# Substitutions in a minibinder against Pedobacter miscanthi sigma-70

The target was RNA polymerase subunit sigma-70 from Pedobacter miscanthi.

Target sequence: MILTELMKDEELVARLKAGDHKAFGTIYNRYKGPLFRHALRMLRNEEEAEDILHELFAALWTKANQYDSSVPLASFLYRALRNRIYNHMAYSKVRARYVESLQNHIQSGKNITDEQLRERELSELIEREVASLPPQMRRIFELSRKANLSHREIAELMNLADNTVKKQISLAIGVLRKKLQYIILFFSVL

Starting binder: MPRRRRRRDDNDDAWRAFIRRLFRNIDAFAVLKREFPGNPEEIVAYFQRTLDEALDELEAELTAD

Modelled complex:
Amino acid sequence: MILTELMKDEELVARLKAGDHKAFGTIYNRYKGPLFRHALRMLRNEEEAEDILHELFAALWTKANQYDSSVPLASFLYRALRNRIYNHMAYSKVRARYVESLQNHIQSGKNITDEQLRERELSELIEREVASLPPQMRRIFELSRKANLSHREIAELMNLADNTVKKQISLAIGVLRKKLQYIILFFSVL
Amino acid sequence: MPRRRRRRDDNDDAWRAFIRRLFRNIDAFAVLKREFPGNPEEIVAYFQRTLDEALDELEAELTAD
């Protein structure tokens, strides 16, 4: 207990690789506070910071054999934490809240007009892609999204099978998926 | 159940939600690219997945029974 608290990181890592639960506990207690504060600063959410911290230490325990001992433990832990936070932000709703926080700061600086203009420009580009759909597919898609008709109501209106209308909607989404990939990547260069 | 009570407004709402979600995803991509430049492949993959999810949700709303 107290003896492991005095050990250098290099010795703790060697014991960890040997499956020493006390060495793991000492590493956890030594680093949980600083790592948590770092995660909290980036995520601004206590539950998410705790989850990422626990995932990090669970990975350290289960994959200790794969840890390169030539890398200082502190450096490894902070890099692993940063990478987990980055991946979490890229794949989760936490990223959306982080972006909203930045946008709110910009709005308090009274630069809201630029965002509204960019959103209108995006909407106009998408409307052009919809307008370029084949005529029947376009008409079905516009009846669905603009006139709020169900696929059954559209089928009755156009004297088509219900399944034909559903397929045309799905095909329209497929065309948009392909076209929007390049448009969105183009906007992301900005 | 979703279709019978909400059909008249749901598809227009779904389209507007799709547009707003798409705009926010483009902004999020720009922020992530600026703040975390070391992982471009993961940022692109995130962006593609969120686009696919937004389109899947739109399709589900427009084809709901």

Every structure and binding effect described here was predicted in silico rather than measured.

## Contacts along both binder helices

In round 1, the binder bearing p.Asp12Glu + p.Ile26Leu + p.Phe29Met + p.Thr63Gln was predicted to stick better than the starting design. It became the baseline, the best design so far and the parent of subsequent variants. In a shifted pose, the binder's longer Gln63 added hydrogen bonds to the target's Ser170 and Lys166 backbone. Met29 moved from target Ser188 to Ile184 and Phe187, Leu26 gave up Ile184, and Glu12 kept a backbone bond to Asn148. No single substitution could be credited.

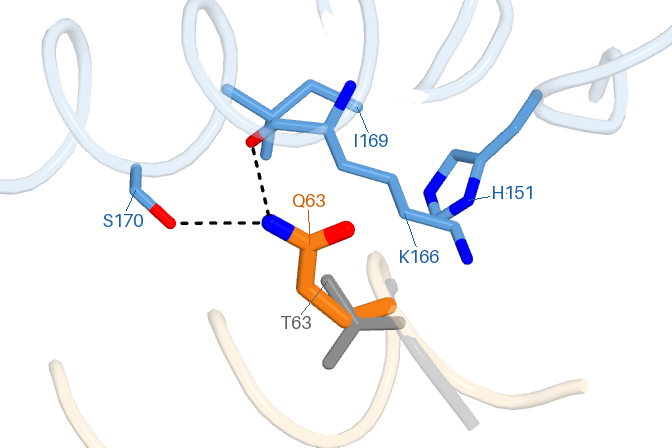
p.Thr63Gln beside target His151, Lys166, Ile169 and Ser170, with the old side chain gray (overlaid on the new pose), the new one orange and target residues blue. Dashes in these pictures mark polar contacts in a single prediction; the discussion ignores those that don't recur across predictions.

Relative to the baseline, p.Arg8His + p.Leu22Arg + p.Gln48Tyr + p.Leu51Met was predicted to bind far worse in round 2, and its placement on the target was uncertain. The binder's Leu22 had rested against target Leu122, Ile126 and Leu180. Burying a charge there was a plausible cause, though the other substitutions may have contributed.

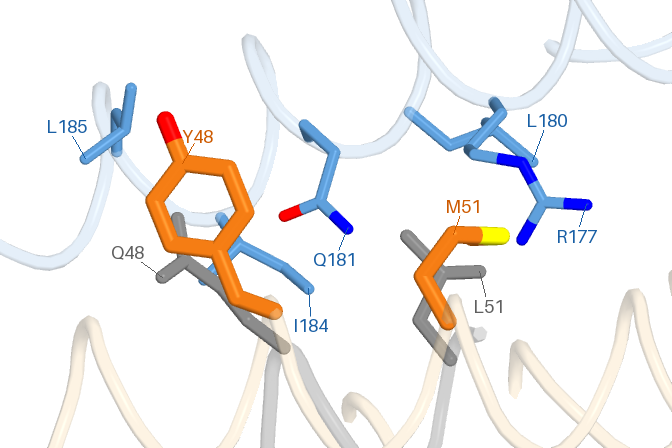
p.Gln48Tyr + p.Leu51Met overlaid on the earlier pose, near target Leu180, Gln181 and Ile184.

## The start of helix 1 and the surrounding surface

The round 3 variant, p.Arg6Tyr + p.Trp15Asn, was compared with the baseline, and its predicted binding was far worse. Neither arginine nor tyrosine at binder position 6 made lasting contact with the target. Trp15, however, had covered the target's Ile126, Phe141, Arg145 and Leu176, while Asn15 reached only Arg145. A new hydrogen bond there apparently could not replace a broad nonpolar surface.

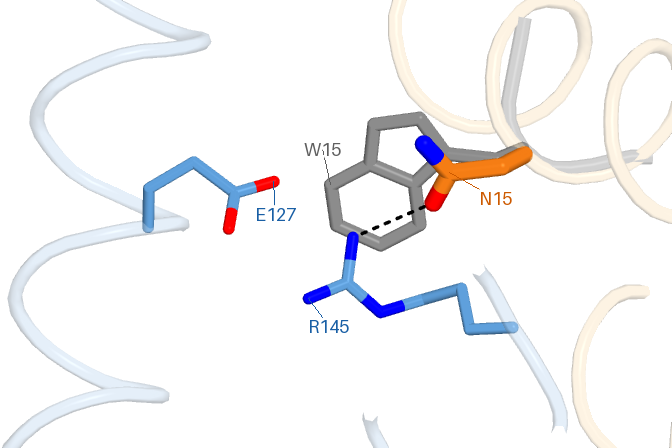
p.Trp15Asn near target Glu127 and Arg145, with the old binder overlaid on the new pose.

In round 4, the binder bearing p.Leu26Trp + p.Glu42His + p.Phe47Gly + p.Leu62Phe was predicted to stick about as well as the baseline, which was retained. The binder's Phe62 kept the leucine's partners, including target Phe141 and Ile169, and Trp26 traded Leu122 for Ile183 and Phe187. Positions 42 and 47 had contributed little contact to lose.

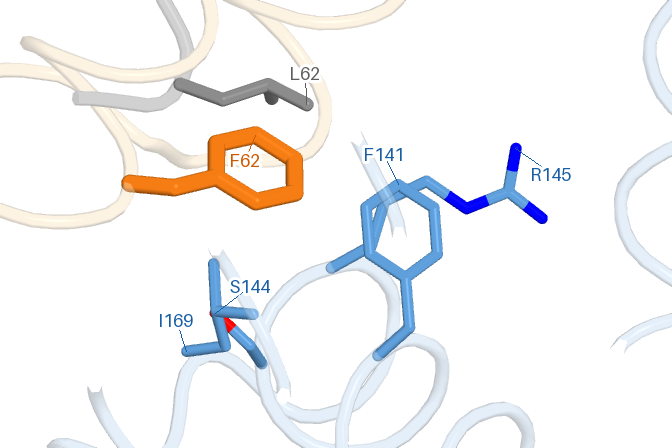
p.Leu62Phe beside target Phe141, Arg145 and Ile169.

Relative to the baseline, p.Arg8Gln + p.Asp9Asn + p.Asn11His + p.Trp15Glu was expected to bind far worse in round 5. The binder's Glu15 formed a salt bridge with target Arg145, but lay near the like-charged Glu127 and lost the tryptophan's hydrophobic partners. Binder positions 8 and 11 also lost their backbone bonds to target Asn148, so the cost may have been shared.

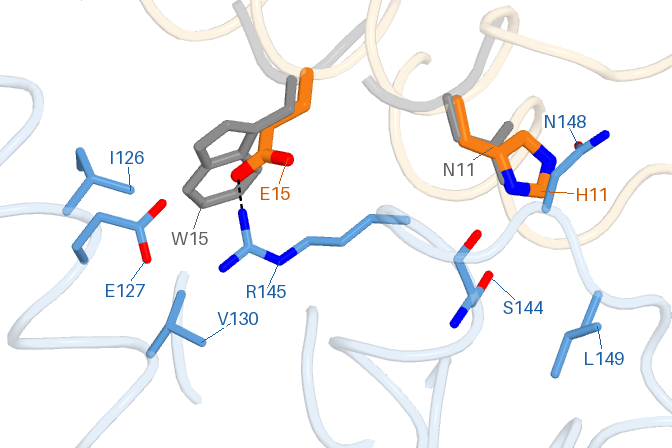
p.Asn11His + p.Trp15Glu near target Glu127, Ser144, Arg145 and Asn148.

Round 6 tested p.Trp15Val + p.Asp27Thr + p.Ala28Ile + p.Arg34Ile, whose predicted binding was worse than the baseline's. The binder's Val15 still met target Phe141 and Arg145, but not Ile126 or Leu176, suggesting that a small hydrophobic side chain could not fill the site. The other new residues made at most glancing contact.

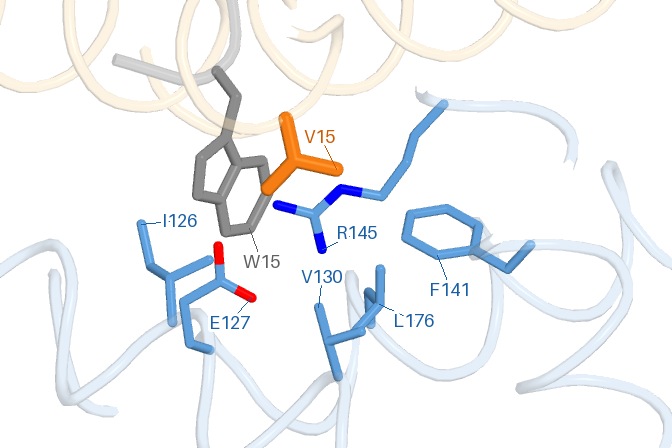
p.Trp15Val among target Ile126, Phe141, Arg145 and Leu176.

## Polar partners and neighboring hydrophobic sites

In round 7, the binder bearing p.Arg20Asn + p.Gln48Asn was predicted to stick less well than the baseline. Binder position 20 lost its salt bridge to target Glu119. Asn48, one carbon shorter than glutamine, still touched target Gln181 but lost the hydrogen bond to it and the contact with Ile184. Either shortening could have mattered.

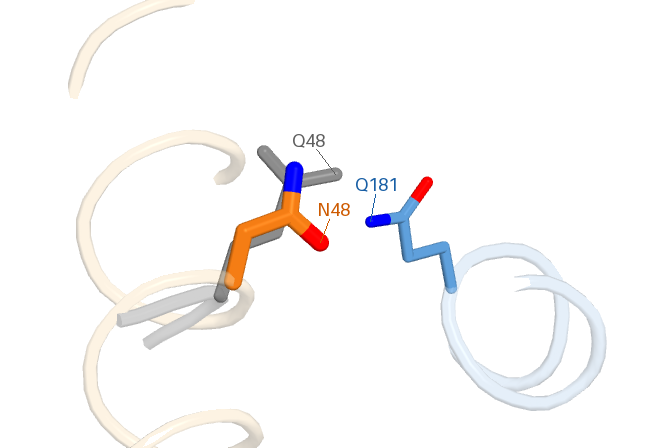
p.Gln48Asn beside target Gln181, with the old binder overlaid on the new pose.

Relative to the baseline, p.Phe23His + p.Asp27Ile + p.Glu35Arg + p.Tyr46Met was computed to bind about the same in round 8 and was not kept. The binder's His23 held a ring against target Arg118 and Glu119, giving up Glu115 and Leu122 but hydrogen-bonding to Tyr98. Ile27 reached target Leu102 and His105, so gains may have offset losses.

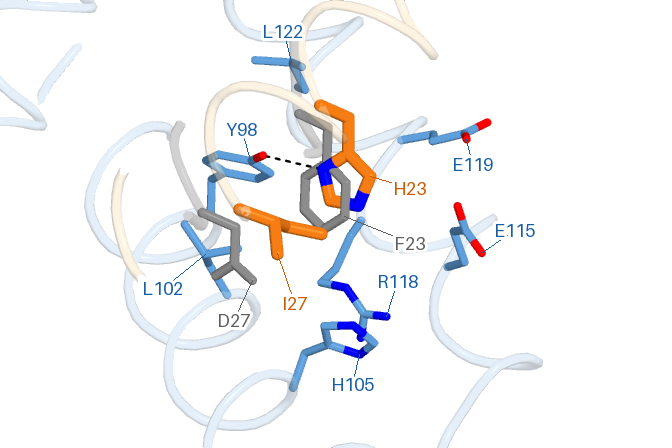
p.Phe23His + p.Asp27Ile near target Tyr98, Leu102, His105, Arg118 and Glu119.

The round 9 variant, p.Arg8Ile + p.Trp15Tyr + p.Tyr46Asn + p.Leu51Met, was judged far worse than the baseline in predicted binding. The binder's Ile8 and Met51 preserved their predecessors' contacts. Tyr15 gained a hydrogen bond to target Glu127 but, like valine, missed Ile126 and Leu176. Even another aromatic ring seemed a poor substitute for tryptophan.

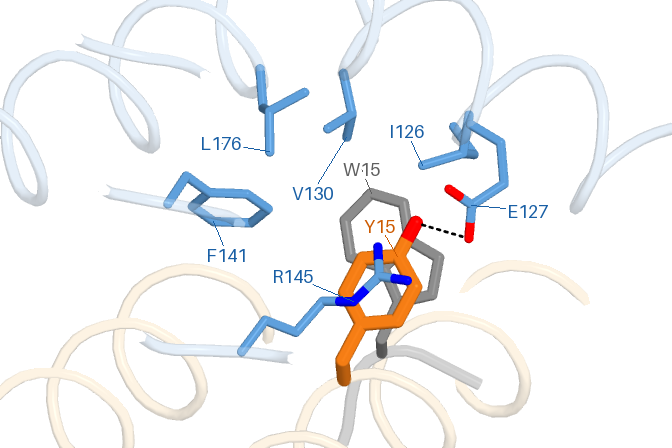
p.Trp15Tyr among target Ile126, Glu127, Phe141, Arg145 and Leu176.

In round 10, the binder bearing p.Glu35Arg + p.Gln48Arg was predicted to stick about as well as the baseline and was set aside. Binder position 35 stayed clear of the target. Arg48 lay against target Gln181 without the glutamine's hydrogen bond or its Ile184 contact, so neither appeared indispensable.

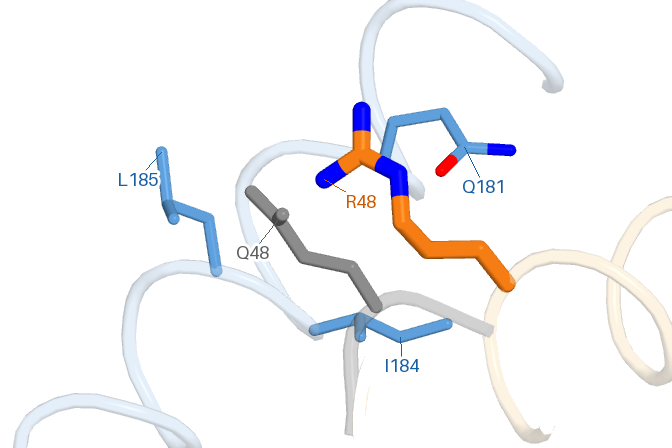
p.Gln48Arg near target Gln181, Ile184 and Leu185.

Relative to the baseline, p.Asp9Arg + p.Glu12His + p.Arg24Ser + p.Leu55Phe was predicted to bind worse in round 11. The binder's Phe55 added target Leu176 and Leu180 to the leucine's partners. As the pose shifted, however, binder Phe18 left Leu180, Leu22 left Leu122, and positions 8 and 12 lost their bonds to Asn148. Extra bulk at one site may have displaced contacts at others.

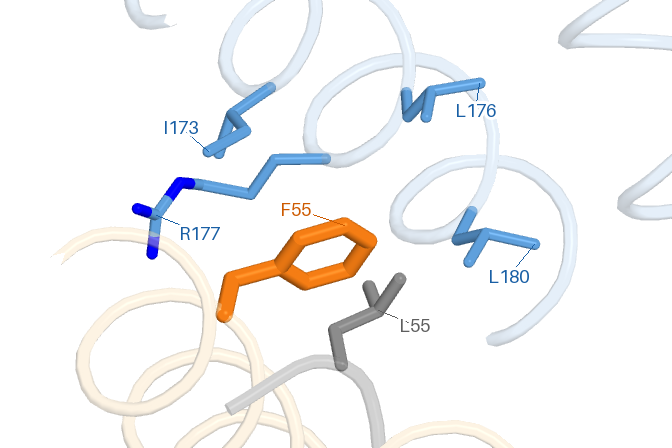
p.Leu55Phe against target Ile173, Leu176, Arg177 and Leu180.

## The middle of helix 1 and the flanking contacts

Round 12 tested p.Ile19Val + p.Leu22Phe. Its predicted binding was better than the baseline's, and it became the new baseline. The binder's Phe22 kept target Leu122, Ile126 and Leu180 and extended to Ile183 and Ile184, while the smaller Val19 retained Ser123 and Ile126. Fuller coverage of this hydrophobic patch was the likely benefit, although the two substitutions were never separated.

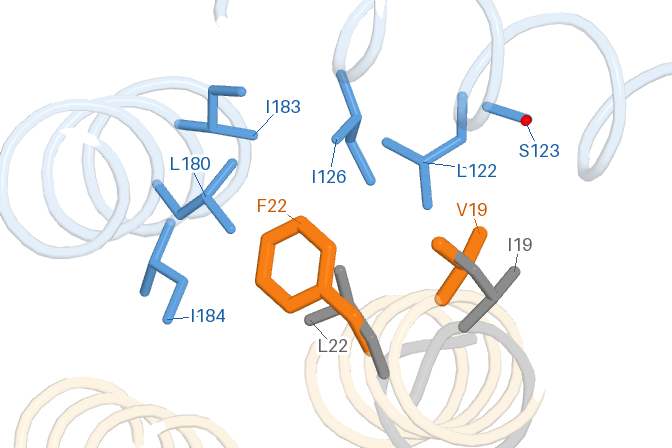
p.Ile19Val + p.Leu22Phe near target Leu122, Ile126, Leu180, Ile183 and Ile184, with the old binder overlaid on the new pose.

In round 13, the binder bearing p.Asn11Pro + p.Lys33Ile was predicted to stick about as well as the baseline, which stayed in place. The binder's Pro11 and Ile33 still touched target Asn148 and Ser188, respectively, but lost their predecessors' hydrogen bonds. Positions 8 and 12 lost theirs to Asn148 too, suggesting that these peripheral bonds counted for little.

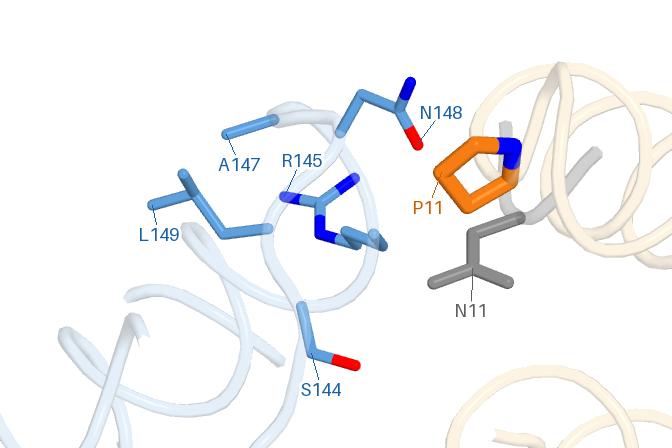
p.Asn11Pro near target Ser144, Arg145 and Asn148.

Relative to the baseline, p.Phe23Leu + p.Glu35Tyr + p.Asn39Tyr + p.Gln63Trp was expected to bind far worse in round 14. No reliable pose emerged, so contacts could not explain the result. The variant had given up both the binder's Phe23 ring, which lay over target Arg118 and Leu122, and the Gln63 amide that bonded to target Lys166 and Ser170.

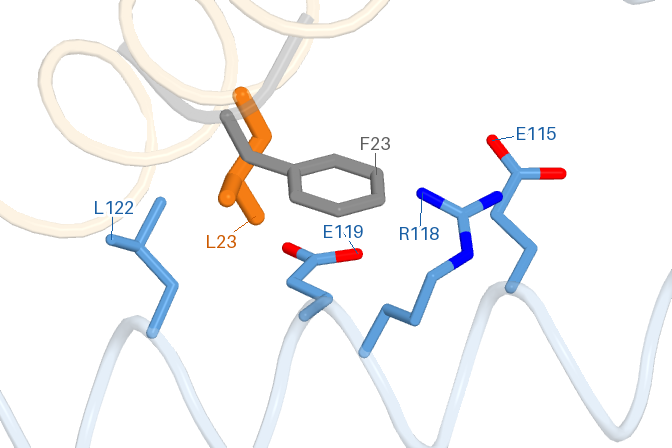
p.Phe23Leu overlaid on the earlier pose, near target Glu115, Arg118, Glu119 and Leu122.

## Around the target's Gln181, Ile184 and Arg118

The round 15 variant, p.Phe47Ile + p.Glu61Val, was judged about equal to the baseline in predicted binding and was not carried forward. The binder's Ile47 settled against target Ile184, which phenylalanine had only grazed, and position 61 stayed out of contact. With glycine also tolerated in round 4, position 47 seemed permissive.

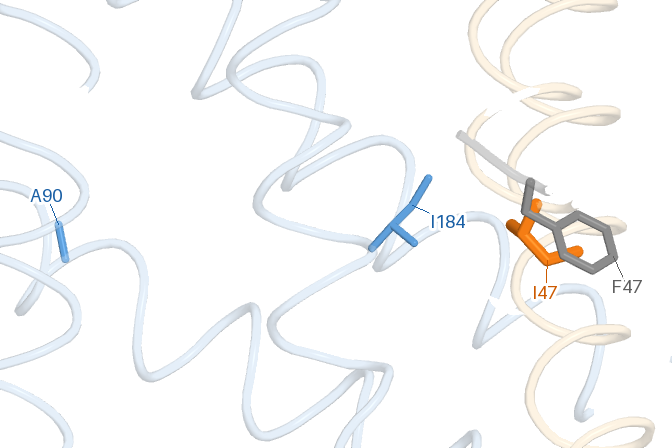
p.Phe47Ile near target Ala90 and Ile184.

In round 16, the binder bearing p.Phe47Ile + p.Gln48Asn was predicted to stick less well than the baseline. Since Ile47 had just been tolerated, suspicion fell on the binder's Asn48, which lost its bonds to target Gln181 and only brushed Ile184. Together with rounds 7 and 10, this suggested that reach mattered more here than a particular hydrogen bond.

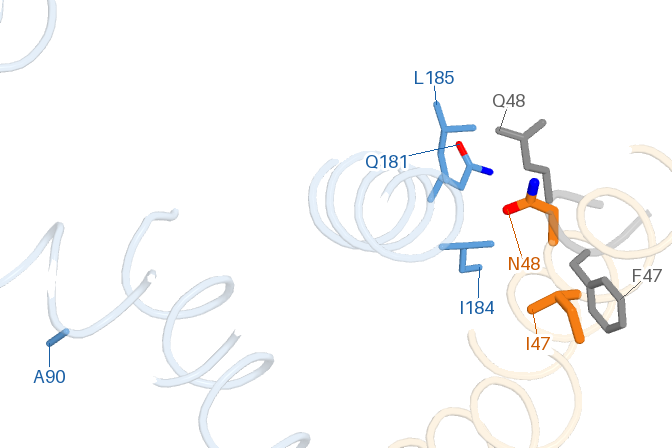
p.Phe47Ile + p.Gln48Asn near target Gln181, Ile184 and Leu185.

Relative to the baseline, p.Phe23Asp + p.Met29Ser + p.Glu42Asp + p.Gln48Trp was computed to bind far worse in round 17. The binder's Asp23 formed a salt bridge with target Arg118 but placed a negative charge beside Glu119. Ser29 lost target Ile184 and Phe187, Asp42 lost the salt bridge to Arg82, and Trp48 added Leu185 but no longer hydrogen-bonded to Gln181. Any of these could have contributed.

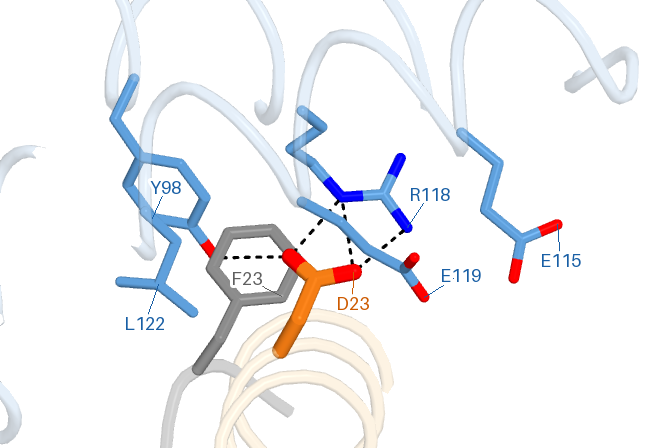
p.Phe23Asp near target Tyr98, Arg118, Glu119 and Leu122.

## What this target wants from a binder

The best design came from round 12 and combined p.Asp12Glu + p.Ile19Val + p.Leu22Phe + p.Ile26Leu + p.Phe29Met + p.Thr63Gln. It had a confidently modelled interface and was predicted to bind far better than the starting design.

Final binder: MPRRRRRRDDNEDAWRAFVRRFFRNLDAMAVLKREFPGNPEEIVAYFQRTLDEALDELEAELQAD

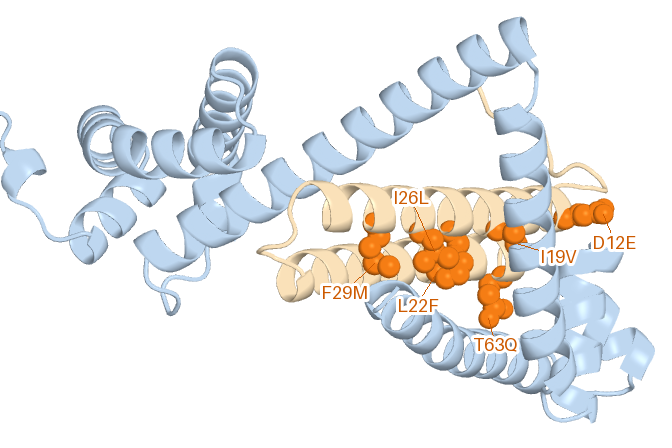
The final complex, with the target pale blue, the binder pale orange and side chains that differ from the start as orange spheres.

The predictions favored a hydrophobic face on binder helix 1. Trp15 spanned the target's Ile126, Phe141, Arg145 and Leu176, and every variant replacing it was predicted to fare worse, although each also carried other substitutions. Phe22, accompanied by Val19, covered the patch from target Leu122 to Ile184, with nonpolar residues at binder positions 26 and 29 continuing toward Phe187. Position 23 seemed to prefer a ring, either phenylalanine or histidine.

On helix 2, the favored design set Leu51, Leu55, Leu58 and Leu62 against the target and added a long polar side chain at position 48 and glutamine at 63. It also kept salt bridges from binder Asp52 and Asp56 to target Arg177, and from Arg20 to Glu119, though their individual value was not established.

The predictions argued against a smaller residue at binder position 15, arginine at 22, aspartate at 23 and asparagine at 48. New polar bonds generally did not rescue variants that had surrendered central hydrophobic contacts.